The binder, a nanobody, covers a patch of β-strands and adjoining loops on YfaZ from Gammaproteobacteria, where a few hydrophobic side chains lie among many polar and charged ones. All structures and binding outcomes described here are computed, and none has been measured.

Target sequence: MPTSANDIELAISNDMIDLRFRAEYERDFSGTFAFLHADFKDIESDQVSYGFETRGQIENVIVKLGSRLFFIDAGRADGFGAALGVGAEAFIVEKVSATGQFYYSPQIITGGDLESTLDAEVRVNYQLIENGALFIGYRVYEIDAEKGGSVDIYDDPYLGIKFTF

Starting binder: DVQLVESGGGVVQPGGSLRLSCVASGYTVYPQLFGWYRQAPGKEREKVAHIAANGSTDYADSAKGRFTISRDESKNTVYLQMNSLRPEDTAAYYCRAIYALGDYPYWGQGTLVTVSS

Predicted starting complex, target first:
Amino acid sequence: MPTSANDIELAISNDMIDLRFRAEYERDFSGTFAFLHADFKDIESDQVSYGFETRGQIENVIVKLGSRLFFIDAGRADGFGAALGVGAEAFIVEKVSATGQFYYSPQIITGGDLESTLDAEVRVNYQLIENGALFIGYRVYEIDAEKGGSVDIYDDPYLGIKFTF
Amino acid sequence: DVQLVESGGGVVQPGGSLRLSCVASGYTVYPQLFGWYRQAPGKEREKVAHIAANGSTDYADSAKGRFTISRDESKNTVYLQMNSLRPEDTAAYYCRAIYALGDYPYWGQGTLVTVSS
């Protein structure tokens, strides 16, 4: 019997690999460590991040509120910052759910070459085995840089897997 | 830690009724899928009924028309009202909860229902 719900996720596409480790420590509170590598439209990016999320519920929808710290190297858009975000999950049917999240980092809490960041995604998830799911999703990750305007880190679909332990 | 505690089992005569309860603790959120399975001696564990967070219900054919699943979100509790009980409903009844897709389901320890003369 698991004493807490921890998971690992791997998301991939032709242009992206994203690995996330989530640990849940107490009632509805978790931390996530993540690695992102993207090579999108000739811009190679690497990011590490760590964040916290708290979970609540509005009717039949799980809602999440979170924060994260990150470092990113995206060629001309290198930097670090803090981001705040929200997320949601709702079951569509017994083995299928939809999830989404949105994280934003305004200039006041960014550094380096960054002015702001926006990282959003949606997924459809399918329970494949008791402790595992497949998902397909779409992610938009944009950075506004101090010089050179907007940089698209990723803007495409992806697929992936999740295991809980 | 998450715990599911069943109650309400017992011995009843054919045609009788029982109401099973299962209380979930450990999280403040209500399970996204909450329900009941049963296992009779020498048989595989089988679904009886589930209720989703959006209120939709799903029943096994053997339960339709006789059993009703319901919930009380404020108490993190799911109920199974079992009417017109038959000897073949004799089994250990287990509560099952899923909080997120892809997670291990949580199981209770079970409550015994015996239908006999």

Numbering runs sequentially along each chain, without an antibody scheme. At the start, the binder's CDR1 meets target E24, D28, R55 to Q57, I62 and F91, while CDR2 lies against target N60 and E94. CDR3 places L101 between the target segments K95 to S97 and N125 to Q127. Each variant is made from the baseline, meaning the best design so far, and compared with it.

Introducing N54T in CDR2 and Y106M in CDR3 lowers the binder's predicted affinity. In the baseline, N54 rests against target N60, and Y106 only grazes target P2 and A5. The variant cannot be placed reliably on the target, so the contacts cannot explain the loss or assign it to either mutation. Both are dropped.

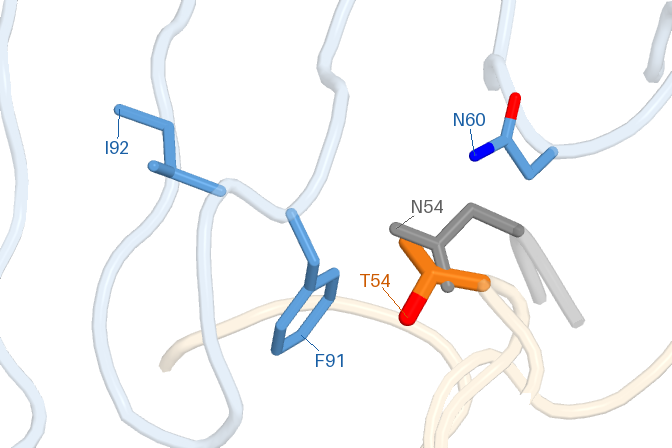
N54T is shown with target N60, F91 and I92, with the old side chain gray, the new one orange and target residues blue. Each close-up shows one of several predicted models, with close polar atoms joined by dashes; the description keeps to bonds found in a majority of the models.

Against the target, the CDR3 variant D103Q is predicted to perform on par with the baseline. The aspartate forms a salt bridge with target K162 and a hydrogen bond to target T164, whereas glutamine simply lies against target A5 and T164. The salt bridge therefore seems dispensable, at least with glutamine in its place. D103 stays.

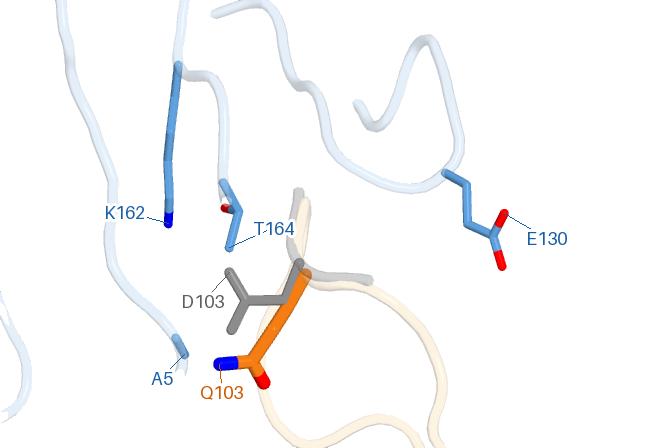
D103Q is shown with target A5, E130, K162 and T164.

If A53G is introduced in CDR2, the predicted verdict for binding is no real change. Removing the methyl group leaves only a slight contact with target N60, and binder D103 stops packing against target T164. Neither contact appears to contribute much, and the baseline keeps its alanine.

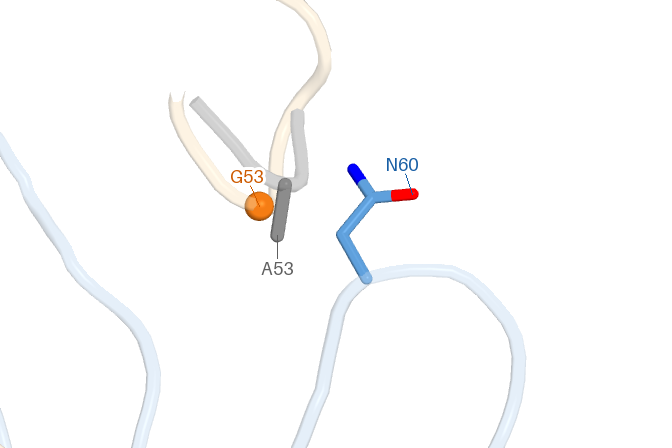
A53G is shown beside target N60.

The CDR3 variant with D103I and Y104L loses a great deal of predicted affinity. It removes the carboxylate that binds target K162 and T164, along with the ring that lies against target P2 and N131, and no reliable binding mode emerges. Since D103Q is tolerated, the missing salt bridge alone is an unlikely cause. The branched isoleucine, the lost tyrosine or both could be responsible, and neither mutation is kept.

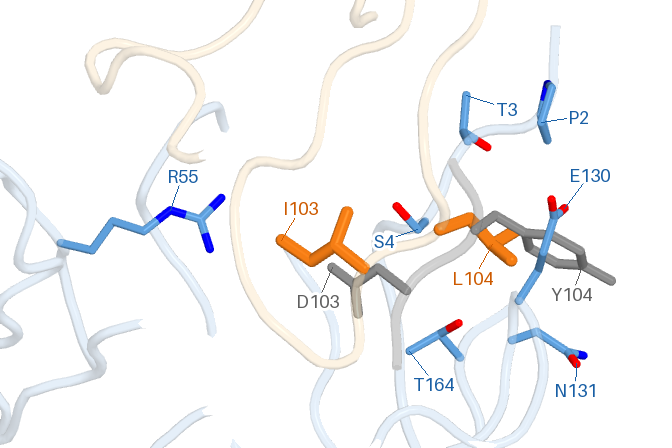
D103I and Y104L are shown with target P2, E130, N131 and T164.

Introducing L101I in CDR3 greatly raises predicted affinity. Isoleucine keeps leucine's contacts with target K95 to S97 and N125 to Q127, and its backbone hydrogen bond to target K162. It gives up target F91, which binder A52 now meets, while binder Q32 loosens from target I62, and binder A53 and N54 from target N60. These shifts do not readily explain so large a gain, though a β-branched side chain may fit the site better or steady the loop. L101I enters the baseline.

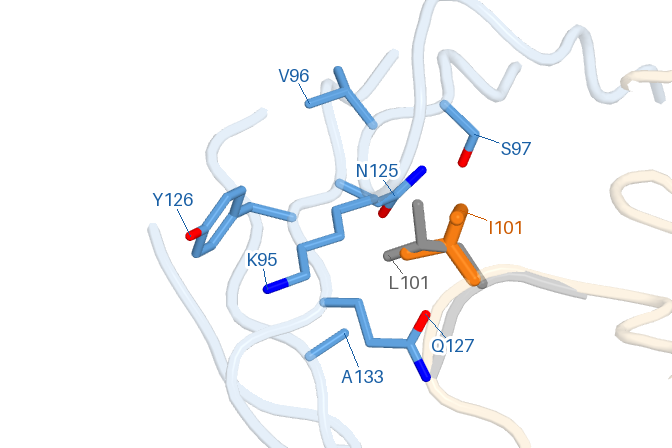
L101I is shown with target K95 to S97, N125 to Q127 and A133.

With Y30F in CDR1 and Y99F in CDR3, the binder is predicted to perform far worse than the baseline. Y30 lies against target Q57 and bonds to it through the backbone, while Y99 only brushes target R55. Each mutation removes just a hydroxyl, yet the variant has no dependable placement. The baseline contacts do not account for this, and both tyrosines stay.

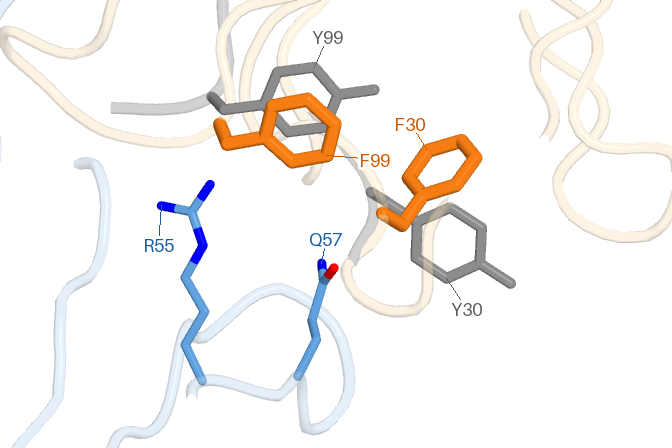
Y30F and Y99F are shown with target R55 and Q57.

If G26N and Q32F are introduced in CDR1, the predicted verdict is severe impairment. Position 26 remains at the fringe of target R27. The phenylalanine extends glutamine's contact with target F91 to I62, E89 and A90, and binder D103 gains a salt bridge to target R27. However, binder Y27 loses its hydrogen bond to target E24 and its packing against target E24 and R27. The new contacts may come at the cost of CDR1's seating, though neither mutation is tested alone. Both are discarded.

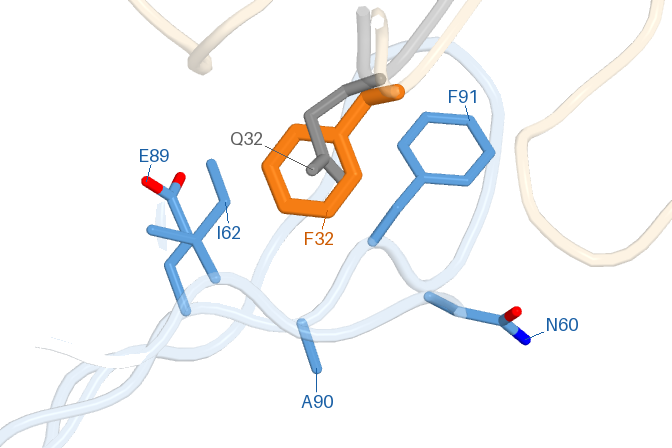
Q32F is shown with target I62, E89, A90 and F91.

The N54S variant keeps about the same predicted affinity. In this baseline, the CDR2 asparagine only skims target N60, F91 and I92, and serine skims N60 alone. Some nearby packing shifts, with binder Q32 returning to target I62 and binder I101 meeting target F91. The position looks peripheral, and N54 is retained.

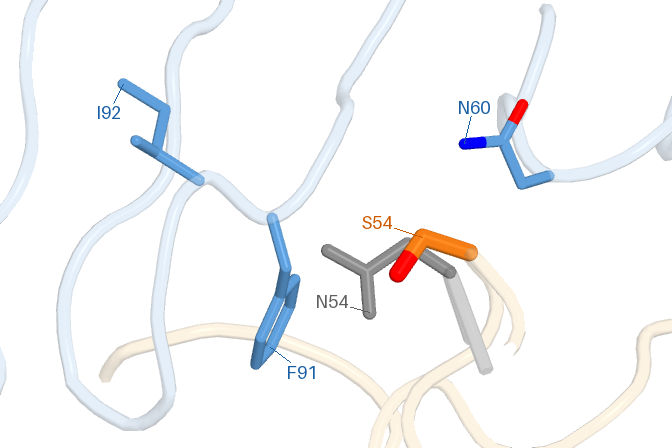
N54S is shown with target N60, F91 and I92.

Introducing H50Y in CDR2 and A100S in CDR3 raises predicted affinity. Tyrosine lies against target E94, which histidine hardly reaches in the baseline. Serine adds a hydrogen bond to target E89, a natural partner for a hydroxyl. Binder I101 also gains a backbone bond to that glutamate and packing against target F91. Either mutation could supply the benefit, and both are carried forward.

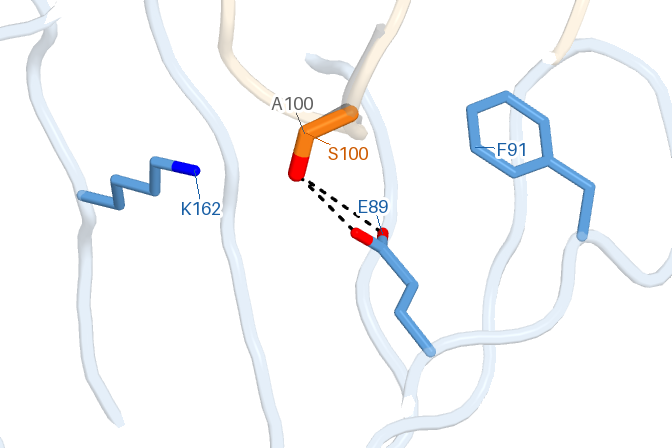
A100S is shown with target E89, F91 and K162.

Against the target, the I101Y variant is predicted to perform worse than the baseline. Tyrosine preserves the backbone bonds to target E89 and K162 and adds hydrogen bonds to target E9 and R123, but it leaves target K95 to S97, Y126 and Q127. The new polar contacts apparently do not repay the loss of compact aliphatic packing, so I101 stays.

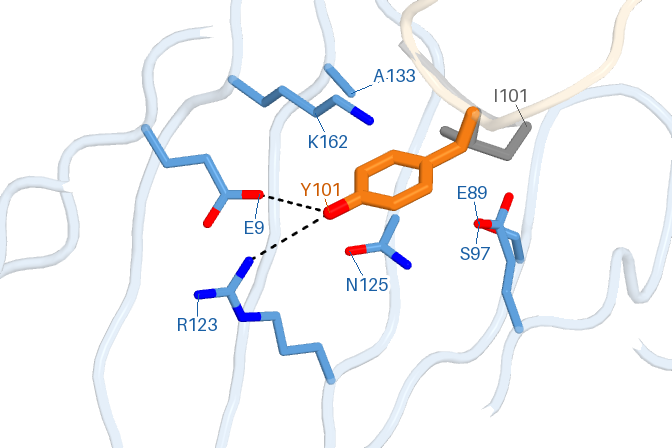
I101Y is shown with target E9, E89, S97, R123, N125 and K162.

If T28P is introduced in CDR1, binding is expected to suffer badly. Threonine bonds to target D28 through both its backbone and its side chain. Proline has neither an amide hydrogen nor a hydroxyl, and merely rests against that aspartate. Its neighbors find new hydrogen bonds, but binder Y27 loses packing with target E24 and D28, and binder V29 with target R55. Lost donors and a constrained backbone are plausible causes, and the mutation is rejected.

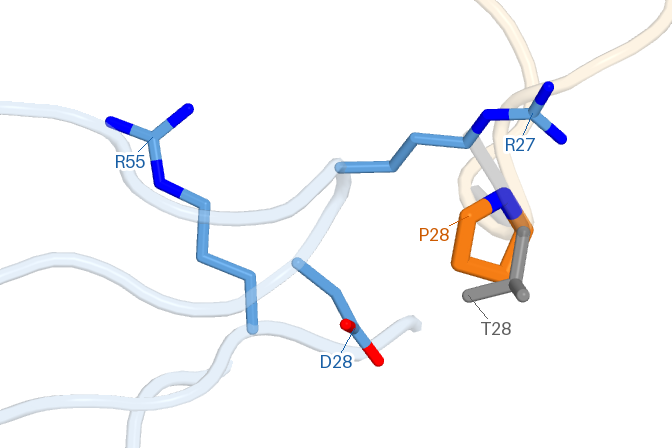
T28P is shown with target R27, D28 and R55.

The variant with V29F in CDR1 and D103T in CDR3 loses predicted affinity. Phenylalanine meets the same target residues as valine, R55 to Q57 and I62, so its bulk reaches no new partner. Threonine keeps a backbone bond to target Q127 but loses the salt bridge to target K162 and the hydrogen bond to target T164. Given the tolerance of D103Q, crowding at 29 or branching at 103 seems likelier than charge loss alone. Neither mutation is adopted.

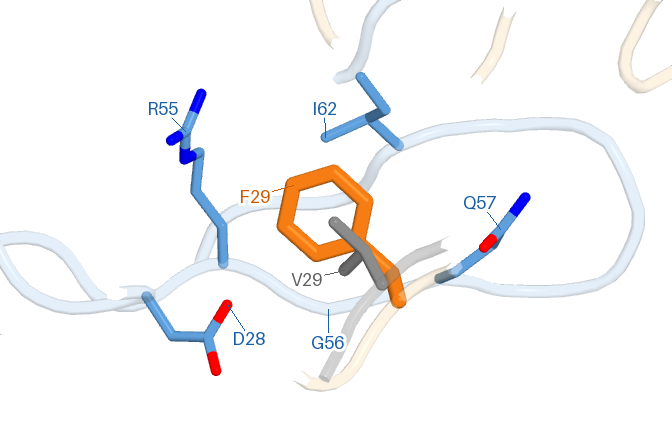
V29F is shown with target R55, G56, Q57 and I62.

Introducing Y50F in CDR2 and G102Y in CDR3 sharply lowers predicted affinity. F50 still lies against target E94. Position 102, however, loses glycine's backbone bonds to target Q127, G132 and T164, and the tyrosine instead meets target R22, E89 and K162. The binder shifts, and CDR1 loses hydrogen bonds to target E24 and D28. The glycine site probably has no room for a ring, although Y50F may contribute. The baseline is unchanged.

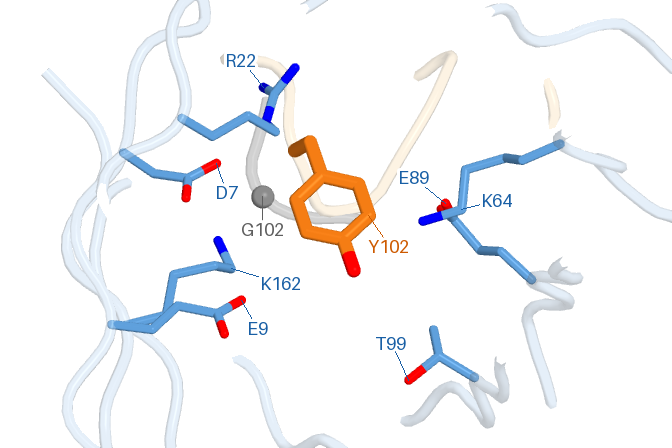
G102Y is shown with target R22, E89 and K162, with the old binder laid onto the new pose.

Against the target, the CDR1 variant L33I is predicted to perform better than the baseline. Both isomers sit against target F91 and E94, but with isoleucine present, binder R96 gains a salt bridge to target E94. The altered shape may let those charges approach each other, making the benefit indirect. L33I joins the baseline.

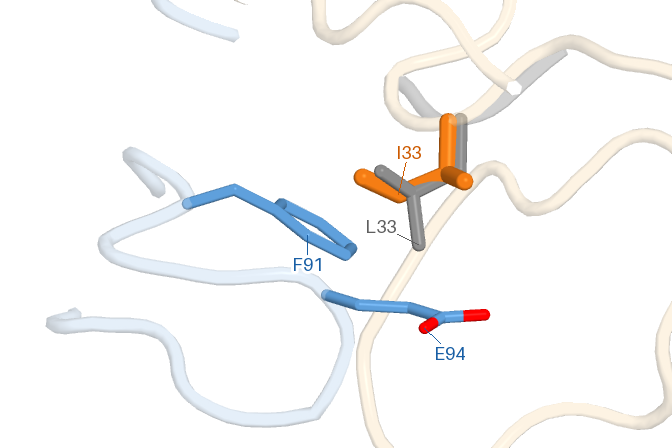
L33I is shown with target F91 and E94.

If G102D and Y106W are introduced in CDR3, the predicted verdict is impairment. Tryptophan makes fuller contact with target P2. Aspartate forms salt bridges with target K64 and K162, but it sits near the target's acidic D7, E9 and E89 and lacks glycine's original backbone bonds. Binder I101 also withdraws from target K95 to S97. As with G102Y, a side chain here seems to displace the loop, though the mutation is again not isolated. Both are dropped.

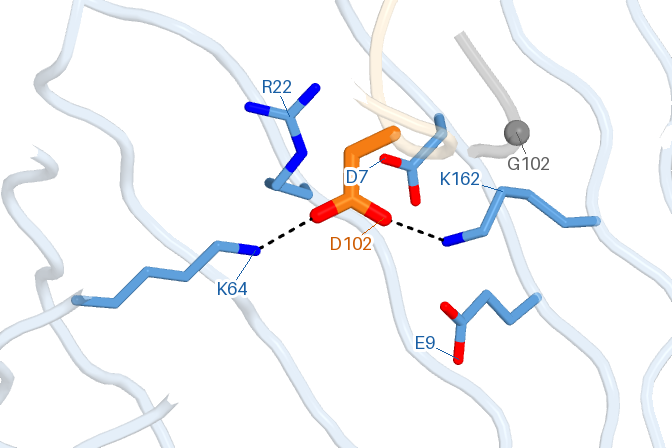
G102D is shown with target D7, E9, R22, K64 and K162, with the old binder laid onto the new pose.

The Y106I variant roughly keeps its predicted affinity. It exchanges a glancing contact with target P2 for packing against target T3, while binder Y30 and Q32 gain contacts with target Q57. These bring no clear benefit, suggesting a tolerant edge of the interface, and Y106 stays.

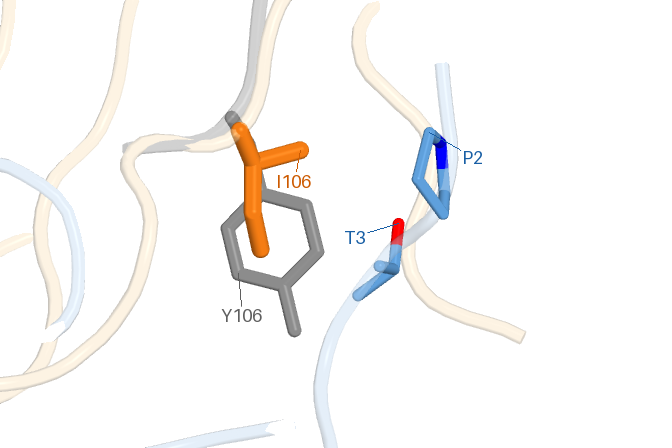
Y106I is shown with target P2 and T3.

The best design overall carries L33I, H50Y, A100S and L101I. It is predicted to bind far better than the starting nanobody, and its interface is modelled with confidence.

Final binder: DVQLVESGGGVVQPGGSLRLSCVASGYTVYPQIFGWYRQAPGKEREKVAYIAANGSTDYADSAKGRFTISRDESKNTVYLQMNSLRPEDTAAYYCRAIYSIGDYPYWGQGTLVTVSS

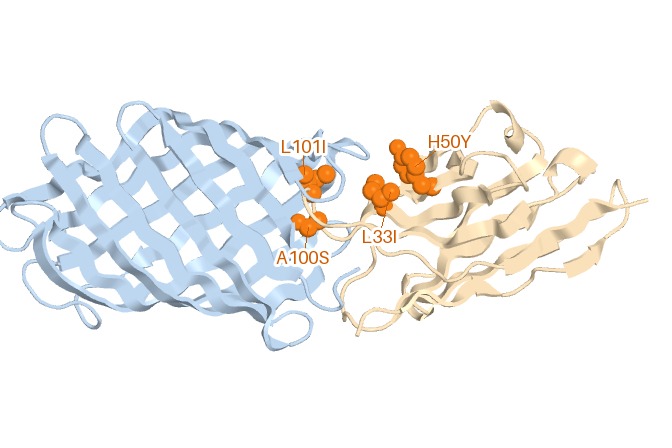
The final complex is shown with the target pale blue, the binder pale orange and the side chains that differ from the start as orange spheres.

On this target, the predictions favor a closely seated CDR3, with isoleucine at binder position 101 against target K95 to S97 and N125 to Q127, and glycine at 102 bonding through its backbone. In CDR1, they favor a hydrogen bond donor at 28 for target D28, with binder Y27 held against target E24 and a compact hydrophobic residue at 29. Around target E89, F91 and E94, they favor isoleucine at 33 and, as a pair, tyrosine at 50 and serine at 100. Binder positions 53, 54, 103 and 106 each tolerate a substitution without predicted gain.

The predictions argue against proline at 28 and tyrosine at 101. Less certainly, because the evidence comes from paired mutations, they also disfavor side chains at 102, phenylalanine at 29 or 32, and replacing the tyrosines at 30, 99 and 104. New contacts are not expected to help if they unseat either loop.